# Binder Swaps Against an NB-ARC Domain-Containing Protein from Fusarium

## The target and the starting design

The target is an NB-ARC domain-containing protein from Fusarium, and the sequence studied may be only one domain of it. The binder is a helical minibinder of 66 residues. All structures and outcomes here are computed by a structure prediction model, not measured, and may not reflect real binding.

Target sequence: MLGWPEPNLGFMYWLKGDLETAETALLEILDIHAAAWGIDDTYSFKTGKILYGLGNVLESQGRFDESLGFHLRCLEQYKKVLGMNHHRVGDVCHRLASHYMRKGLHKEATECLGTSLRIFKSRSYLANELARTTFKRSQLHRLMGEESDADELREKAHKIRKRLKPGDTIPAEKLTEEDFDNLVAFWSR

Starting binder sequence: MSKFERLLKLAKKYSGQSEEIRFILKFLLEMEIEKIMDERELLGDKAEFSQEEIQKMKNQVNDFFN

A model of the two together, with the target as the first chain:
């Protein structure tokens, strides 16, 4: 693998659990991007991908406020470069919903999940992401004590997942976030 | 034969050699799918691949790697 350092190396280290190397790699790439295109570069979608990866790495380290900051910057970058309806905006809104759920900010989580669901429903090839975010929405209902709504959405997420993986026999009540994370591309996780 | 199909053939042939090679090949396939998705966002109905074909590609990657 010869070439220019890319955010993908940071994602690879993150997925392998080498969080220090992932953070260092992504921060170095971010510094290179700032030097090359300026801190306010609105033209590089790679800057958004770097910010997304940093948010994920920091979240895995339990550094939640720093992670939220990077994901918010990522959202702004993706909106400016890719547009409000792009699937990457859906990905980062999914992550923001998790941040807001952790903080007990359920209205904000609802709004973010609404944005993600709208985007993922808009294309039939986003069914993997739709299943994952539908499951997250069920977890939000569970947090809010809305058990019937939570059960209904968990079954809906399970049905979408079953269509994507018909050989998988995991019952809905035993599904985990990992079972849905495995459906999506590395940089959407 | 599309670039996706060529990459998938390479992945089936070489993913067993090491975990690093498997990771790289999965990454390359997912990158190719994203480029195809972006082309469809840009070109709409004039894009090379339909929405159904894109979902099939995602299923093939998941079936092989997961």
């Amino acid at each position: 693998m010869l070439g220019w350092p890319e955010p993908n190396l940071g994602f690879m280290y993150w997925l392998k659990g080498d969080l220090e190397t992932a953070e260092t790699a992504l921060l170095e790439i971010l510094d290179i991007h700032a030097a090359a295109w300026g801190i306010d570069d609105t033209y590089s979608f790679k800057t958004g991908k770097i910010l997304y990866g940093l948010g994920n790495v920091l979240e895995s380290q339990g550094r939640f406020d720093e992670s939220l900051g990077f994901h918010l910057r990522c959202l702004e970058q993706y909106k400016k470069v890719l547009g409000m309806n792009h699937h990457r905006v859906g990905d980062v809104c999914h992550r923001l919903a998790s941040h807001y759920m952790r903080k007990g900010l359920h209205k904000e989580a609802t709004e973010c999940l609404g944005t993600s669901l709208r985007i993922f429903k808009s294309r039939s090839y986003l069914a993997n992401e739709l299943a994952r975010t539908t499951f997250k929405r069920s977890q939000l209902h569970r947090l809010m004590g809305e058990e019937s709504d939570a059960d209904e959405l968990r079954e809906k997420a399970h049905k979408i997942r079953k269509r994507l993986k018909p050989g998988d026999t995991i019952p809905a009540e035993k599904l985990t976030e990992e079972d849905f994370d495995n459906l999506v591309a590395f940089w959407s996780r | 034969m599309s670039k996706f199909e060529r990459l998938l053939k390479l992945a089936k042939k070489y993913s067993g050699q090491s975990e690093e090679i498997r990771f790289i090949l999965k990454f390359l396939l997912e990158m190719e799918i994203e480029k195809i998705m972006d082309e469809r966002e840009l070109l709409g109905d004039k894009a090379e691949f339909s929405q159904e074909e894109i979902q099939k590609m995602k299923n093939q990657v998941n079936d092989f790697f997961n």

The starting design meets the target mainly through its second and third helices. On helix 2, binder F23 and F27 lie against a largely hydrophobic patch containing target F11, M12, L15, F186 and W187, with N8 at its edge. Binder K26 packs against F186 but sits close to R189, which carries the same charge. Further along, E30 packs on A185, F186 and W187, M31 meets W187, and E34 pairs with R88. M37, D38 and E41 continue the contact towards H86, H87, R123 and Y125. On helix 3, Q51, I54 and Q55 gather around Y125, while K58 pairs with E129. N62 and N66 hydrogen-bond to the target's backbone at L183 and N182.

This design is the first baseline. Each mutant below is compared with the baseline of its moment, and its swaps are carried forward only where the text says so.

## F27Y and E34Q

The first mutant combines two helix 2 swaps. F27 packs on target N8, F11, F186 and W187, while E34 packs on H87 and W187, hydrogen-bonds to W187 and forms a salt bridge with R88. Upon F27Y and E34Q, the complex is predicted to form less readily, so the baseline stays. Y27 now packs on M12, L15 and F186, and Q34 only on W187. D38 picks up a salt bridge with R88. A likely factor is the charge lost at position 34, since neutral glutamine cannot pair with R88 as glutamate does.

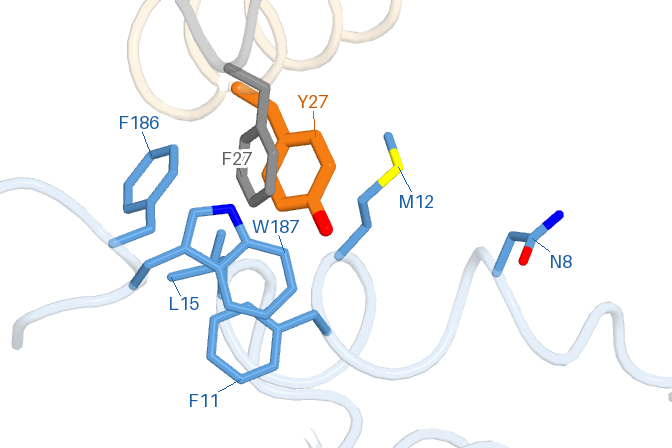
F27Y, with the old side chain in gray, the new one in orange and target residues N8, F11, M12, L15, F186 and W187 in blue. The close-ups each come from a single predicted structure, whose polar contacts are dashed; only those that persist from model to model count as bonds in the text.

## K26Y

K26 packs on target F186, near the like-charged R189. Provided K26Y is present, the binder's hold on the target is expected to stay about the same, and the baseline is kept. Y26 gives up the packing on F186 and hydrogen-bonds to R189 instead. One contact seems to be traded for another of similar worth.

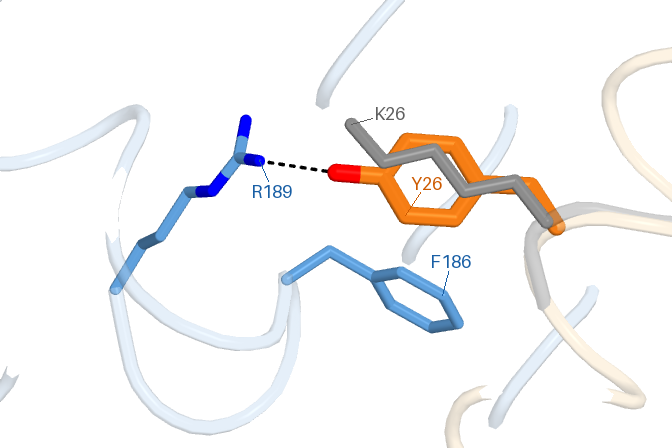
K26Y beside target residues F186 and R189.

## K26L, F27K and M37R

This mutant changes three helix 2 residues: K26 and F27, described above, and M37, which packs on target H87 and Y125. In the K26L, F27K and M37R variant, recognition of the target is predicted to be far poorer than in the baseline, which remains in place. The model offers no reliable placement for the new side chains, so their contacts cannot be read. F27K probably contributes, because it puts a charge where a phenylalanine met mostly hydrophobic residues, but the three swaps are not separated.

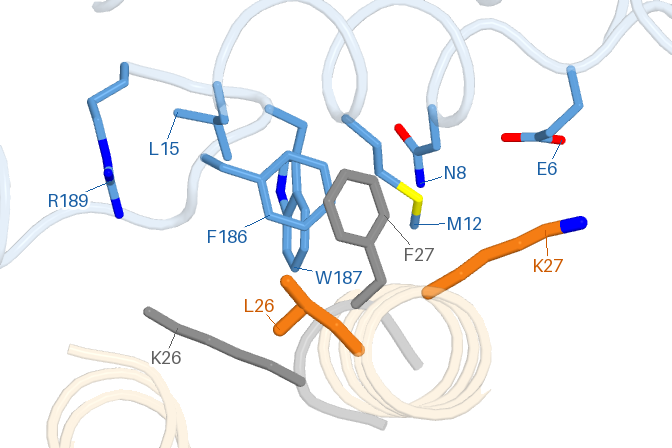
F27K and K26L near target residues E6, N8, M12, L15, F186, W187 and R189.

## E20D

E20 lies on helix 2 and makes only marginal contact with target K16. Consider E20D on its own: it is predicted to leave binding about unchanged, and the baseline stands. D20 touches K16 just as lightly, while R40 gains packing on Y125. Both residues are acidic and sit at the margin of the interface, which probably explains the small effect.

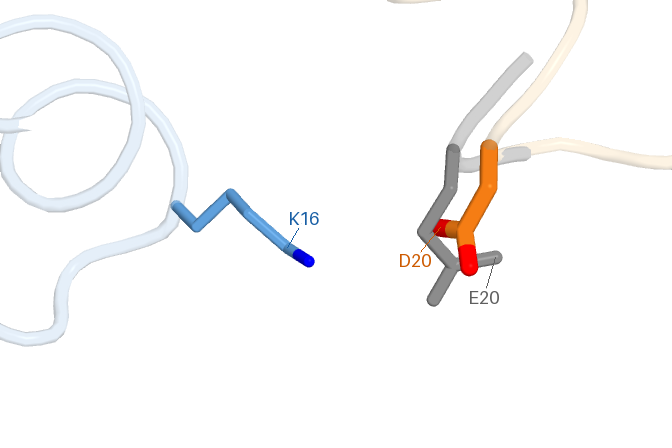
E20D beside target residue K16.

## F27R, E30P and E34L

Here three helix 2 contacts change together: F27 in the hydrophobic patch, E34 with its salt bridge to R88, and E30, which packs on target A185, F186 and W187 and hydrogen-bonds to the backbone of F186. Upon F27R, E30P and E34L, the complex is predicted to form far less readily, and the baseline is retained. Again the new side chains have no trustworthy position. Proline is a poor fit for the middle of a helix and may disturb helix 2 itself, though the other swaps could also be responsible.

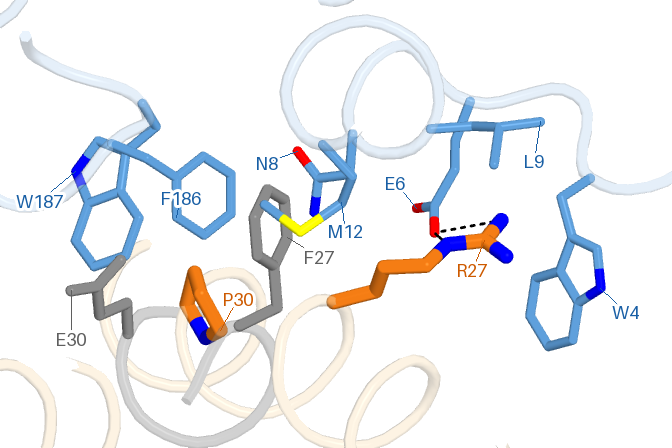
F27R and E30P near target residues W4, E6, N8, L9, M12, F186 and W187.

## E20F, K26E and I54V

The next mutant alters E20 at the margin, K26 beside F186, and helix 3's I54, which packs on target Y125. Provided E20F, K26E and I54V are present, the binder's hold on the target is expected to loosen, so none is carried forward. The whole binder shifts. F20 finds no steady partner, E26 only grazes M12 and F186, and V54 still packs on Y125. F27 loses N8 and F186, which may matter more than any of the new contacts.

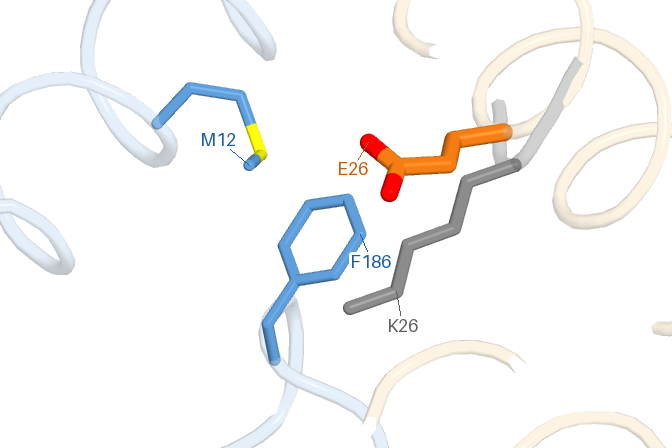
K26E near target residues M12 and F186, with the old binder laid onto the new pose.

## K26M and L42E

K26 is changed again, this time with L42, a helix 2 residue that has no steady contact with the target. In the K26M and L42E variant, recognition of the target is computed to be about equal to that of the baseline, which is unchanged. M26 lightly touches L15 and F186, and E42 stays clear of the target. Removing the positive charge near R189 brings no visible gain, perhaps because position 26 contributes little.

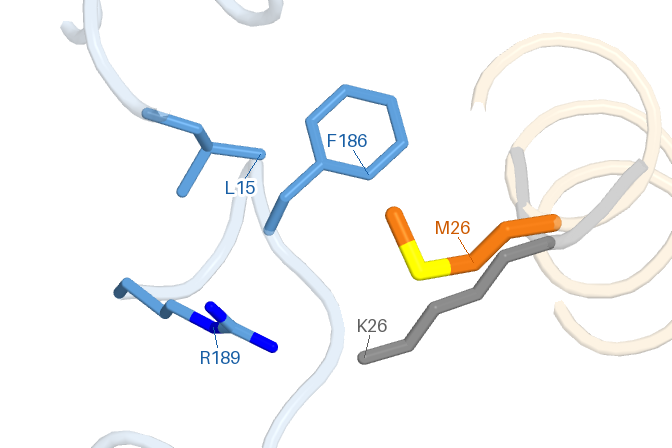
K26M near target residues L15, F186 and R189.

## F27Y and Q55M

F27Y returns, now paired with a swap on helix 3, where Q55 packs on target Y125 and hydrogen-bonds to N128. Consider F27Y and Q55M together: they are predicted to hurt binding badly, and the baseline stays. Y27 keeps N8, F186 and W187 and adds a hydrogen bond to N8. M55 packs on S124 and Y125 but loses N128, and the hydrogen bonds from E30 and N62 to the target's backbone disappear as well. Methionine's inability to replace the bond to N128 is a plausible part of the cause.

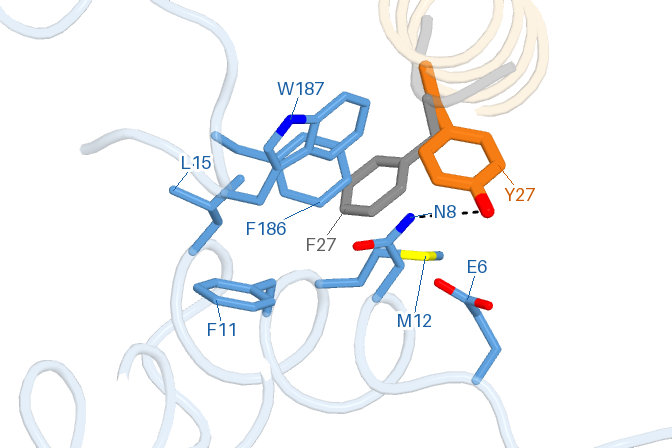
F27Y near target residues E6, N8, F11, M12, L15, F186 and W187.

## E30Q

This single swap replaces E30, which packs on target A185, F186 and W187 and hydrogen-bonds to the backbone of F186. Upon E30Q, the complex is predicted to form more readily, and Q30 joins the baseline. Every contact at position 30 survives, while D38 loses its hydrogen bond to H86. Glutamine probably suits the spot because it keeps the polar contact without placing a full charge beside hydrophobic side chains.

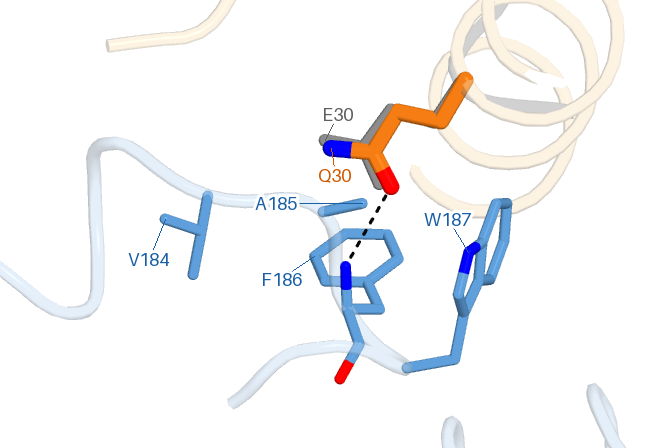
E30Q near target residues V184, A185, F186 and W187.

## F27H, E34D and E52D

From the new baseline, this mutant changes F27 in the hydrophobic patch, E34 opposite target R88, and E52, which only brushes S124 from helix 3. Provided F27H, E34D and E52D are present, the binder's hold on the target is expected to loosen, so the baseline keeps its original residues. H27 retains the packing and adds a hydrogen bond to N8, D34 keeps its salt bridge, and D52 still brushes S124. The contacts do not explain the loss. Histidine's greater polarity in a mostly hydrophobic patch is one possibility.

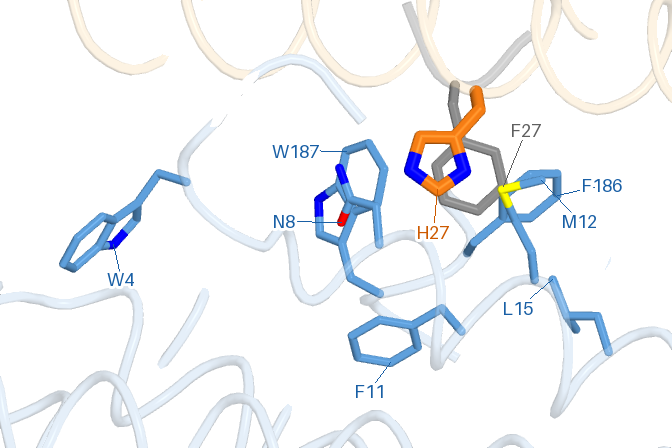
F27H near target residues W4, N8, F11, M12, L15, F186 and W187.

## K26R and E41D

Both swaps here preserve charge. K26 packs on target F186 near R189, and E41 forms a salt bridge with R123 and a hydrogen bond to Y125. In the K26R and E41D variant, recognition of the target is predicted to improve over the baseline, and both are carried forward. R26 repeats the old contacts. D41 keeps its own and also packs on R123, while D38 regains its hydrogen bond to H86. The closer contact with R123 may help, but the two swaps are not separated.

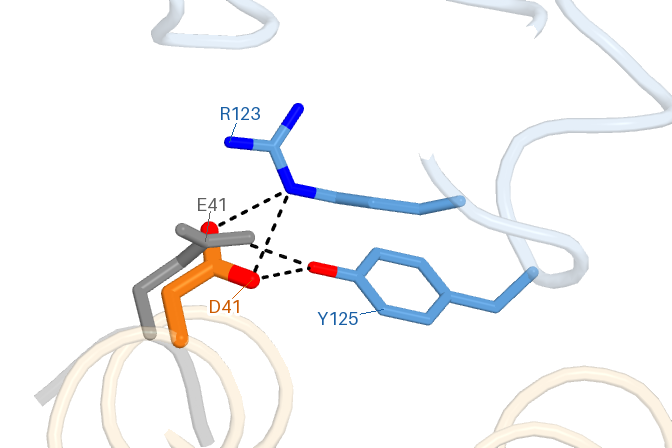
E41D near target residues R123 and Y125.

## F27I and M37L

F27, in the hydrophobic patch, and M37, against target H87 and Y125, are both exchanged for aliphatic residues. Consider F27I with M37L: the pair is predicted to make no real difference to binding, and the baseline is kept. I27 packs only on M12 and F186, and L37 only on Y125. Elsewhere E34 gains a salt bridge with target K49. Keeping both positions hydrophobic probably limits the cost of the lost contacts.

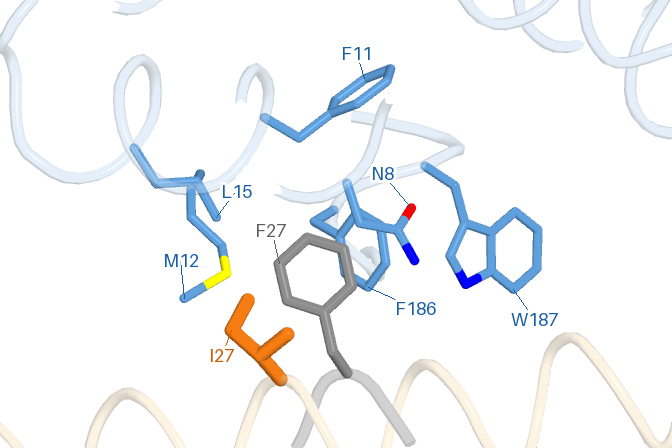
F27I near target residues N8, F11, M12, L15, F186 and W187.

## R26Q

The baseline's R26 packs on target F186 and lies close to R189. Upon R26Q, the complex is predicted to form about as readily, and R26 stays. Q26 still packs on F186. Removing the like charge yields no gain, which suggests that any repulsion from R189 is weak.

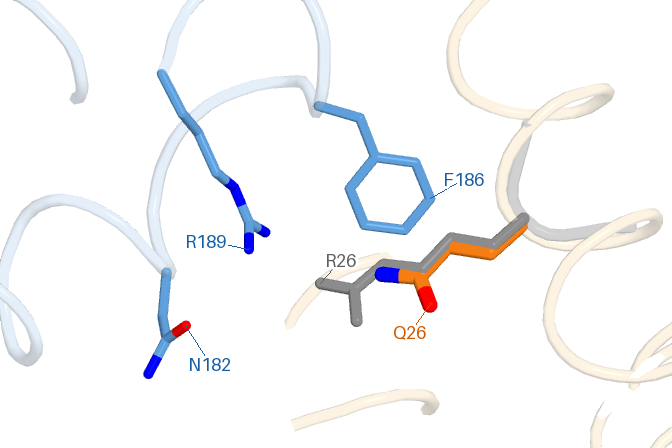
R26Q near target residues N182, F186 and R189.

## F23V

F23 packs on target M12, L15 and F186. Provided F23V is present, the binder's hold on the target is expected to remain much as it was, and F23 is retained. The smaller V23 reaches only M12, but neighboring F27 now packs on L15, which may make up part of the loss.

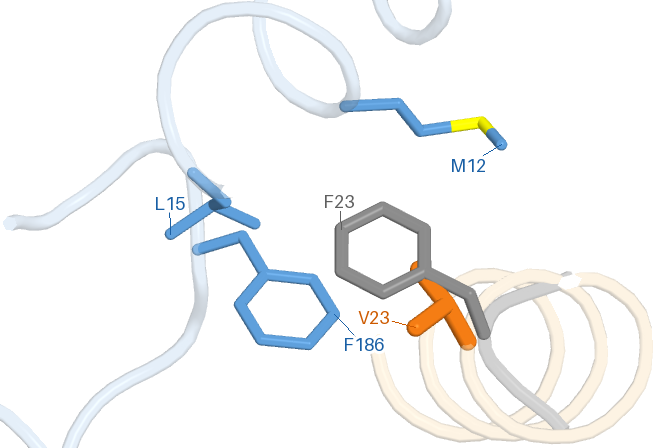
F23V near target residues M12, L15 and F186.

## K9S, R40Y and K58R

Three separate regions change here. K9, on helix 1, has no steady contact; R40 only grazes target Y125; K58 forms a salt bridge with E129 and hydrogen-bonds to the backbone of Y125. In the K9S, R40Y and K58R variant, recognition of the target is predicted to improve over the baseline, and all three are carried forward. S9 remains out of contact. Y40 packs on R123 and Y125, and R58 keeps both polar contacts while also packing on N128. The added packing probably helps, though how much each swap contributes is unknown.

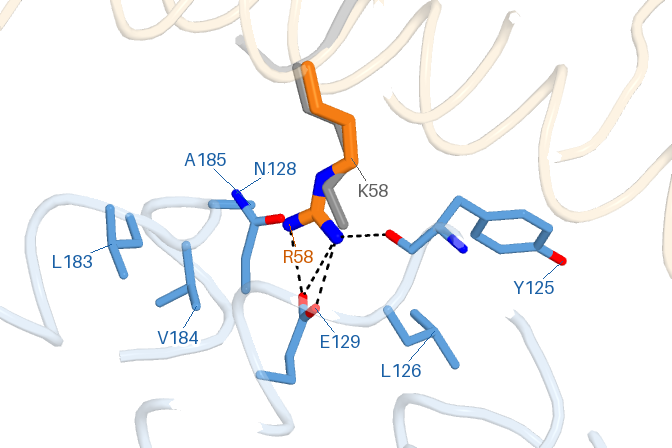
K58R near target residues Y125, L126, N128, E129, L183, V184 and A185.

## F23L, E34K and R58E

This mutant trims F23 and reverses two charges: E34, paired with target R88, and R58, paired with E129. Consider F23L, E34K and R58E together: they are predicted to hurt binding badly, and the baseline stands. No dependable placement emerges for the new side chains. The likeliest reason is that both reversals set like charges against each other, lysine towards R88 and glutamate towards E129.

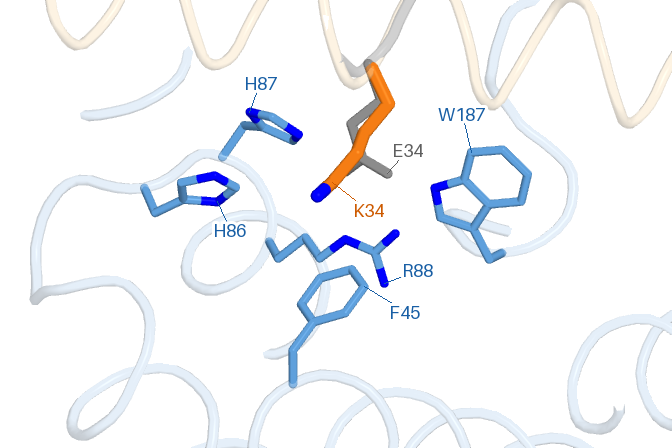
E34K near target residues F45, H86, H87, R88 and W187, with the variant laid onto the earlier design's pose.

## M31V and R58L

M31 packs on target P5 and W187, and R58 holds E129, N128 and the backbone of Y125. Upon M31V and R58L, the complex is predicted to form less readily, and neither swap is kept. V31 moves to F186, while L58 only skims Y125, N128 and W187. Leucine cannot form the salt bridge with E129, which probably accounts for some of the loss.

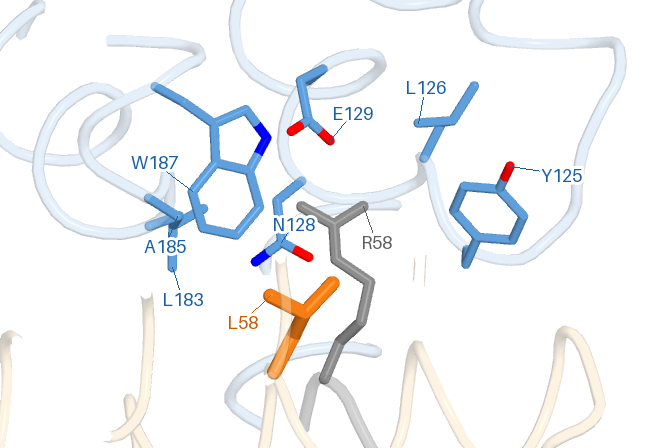
R58L near target residues Y125, L126, N128, E129, L183, A185 and W187.

## The best design

The best design carries K9S, K26R, E30Q, R40Y, E41D and K58R, and is predicted to bind far better than the starting design.

Final binder sequence: MSKFERLLSLAKKYSGQSEEIRFILRFLLQMEIEKIMDEYDLLGDKAEFSQEEIQKMRNQVNDFFN

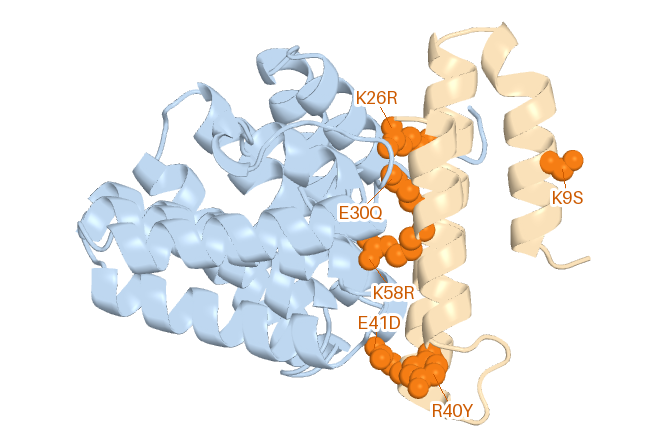
The whole final complex, with the target in pale blue, the binder in pale orange and the side chains that differ from the start as orange spheres.

## What this target wants from a binder

The predictions favor a hydrophobic residue at binder position 27, facing M12, F186 and W187. Isoleucine was tolerated there alongside M37L, whereas tyrosine, histidine, lysine and arginine appeared only in weaker mutants, always with other swaps. Position 23 also faces this patch, but accepts valine.

Position 30 favors a neutral, polar glutamine, the clearest lesson here because that swap was tested alone. Position 26 is forgiving: tyrosine and glutamine alone changed little, so the gain seen with K26R and E41D cannot be assigned to arginine.

Charge should complement the target. The predictions favor an acid at position 34 for R88, an acid at 41 for R123, and a base at 58 for E129. Replacing the acid at 34 or the base at 58 with a neutral or opposite residue coincided with losses, though never in isolation. Around Y125, tyrosine at 40 and glutamine at 55 look suitable, with the same caution about combined swaps. What to avoid, on this evidence, is charge in the hydrophobic patch, like charges facing each other, and proline within helix 2.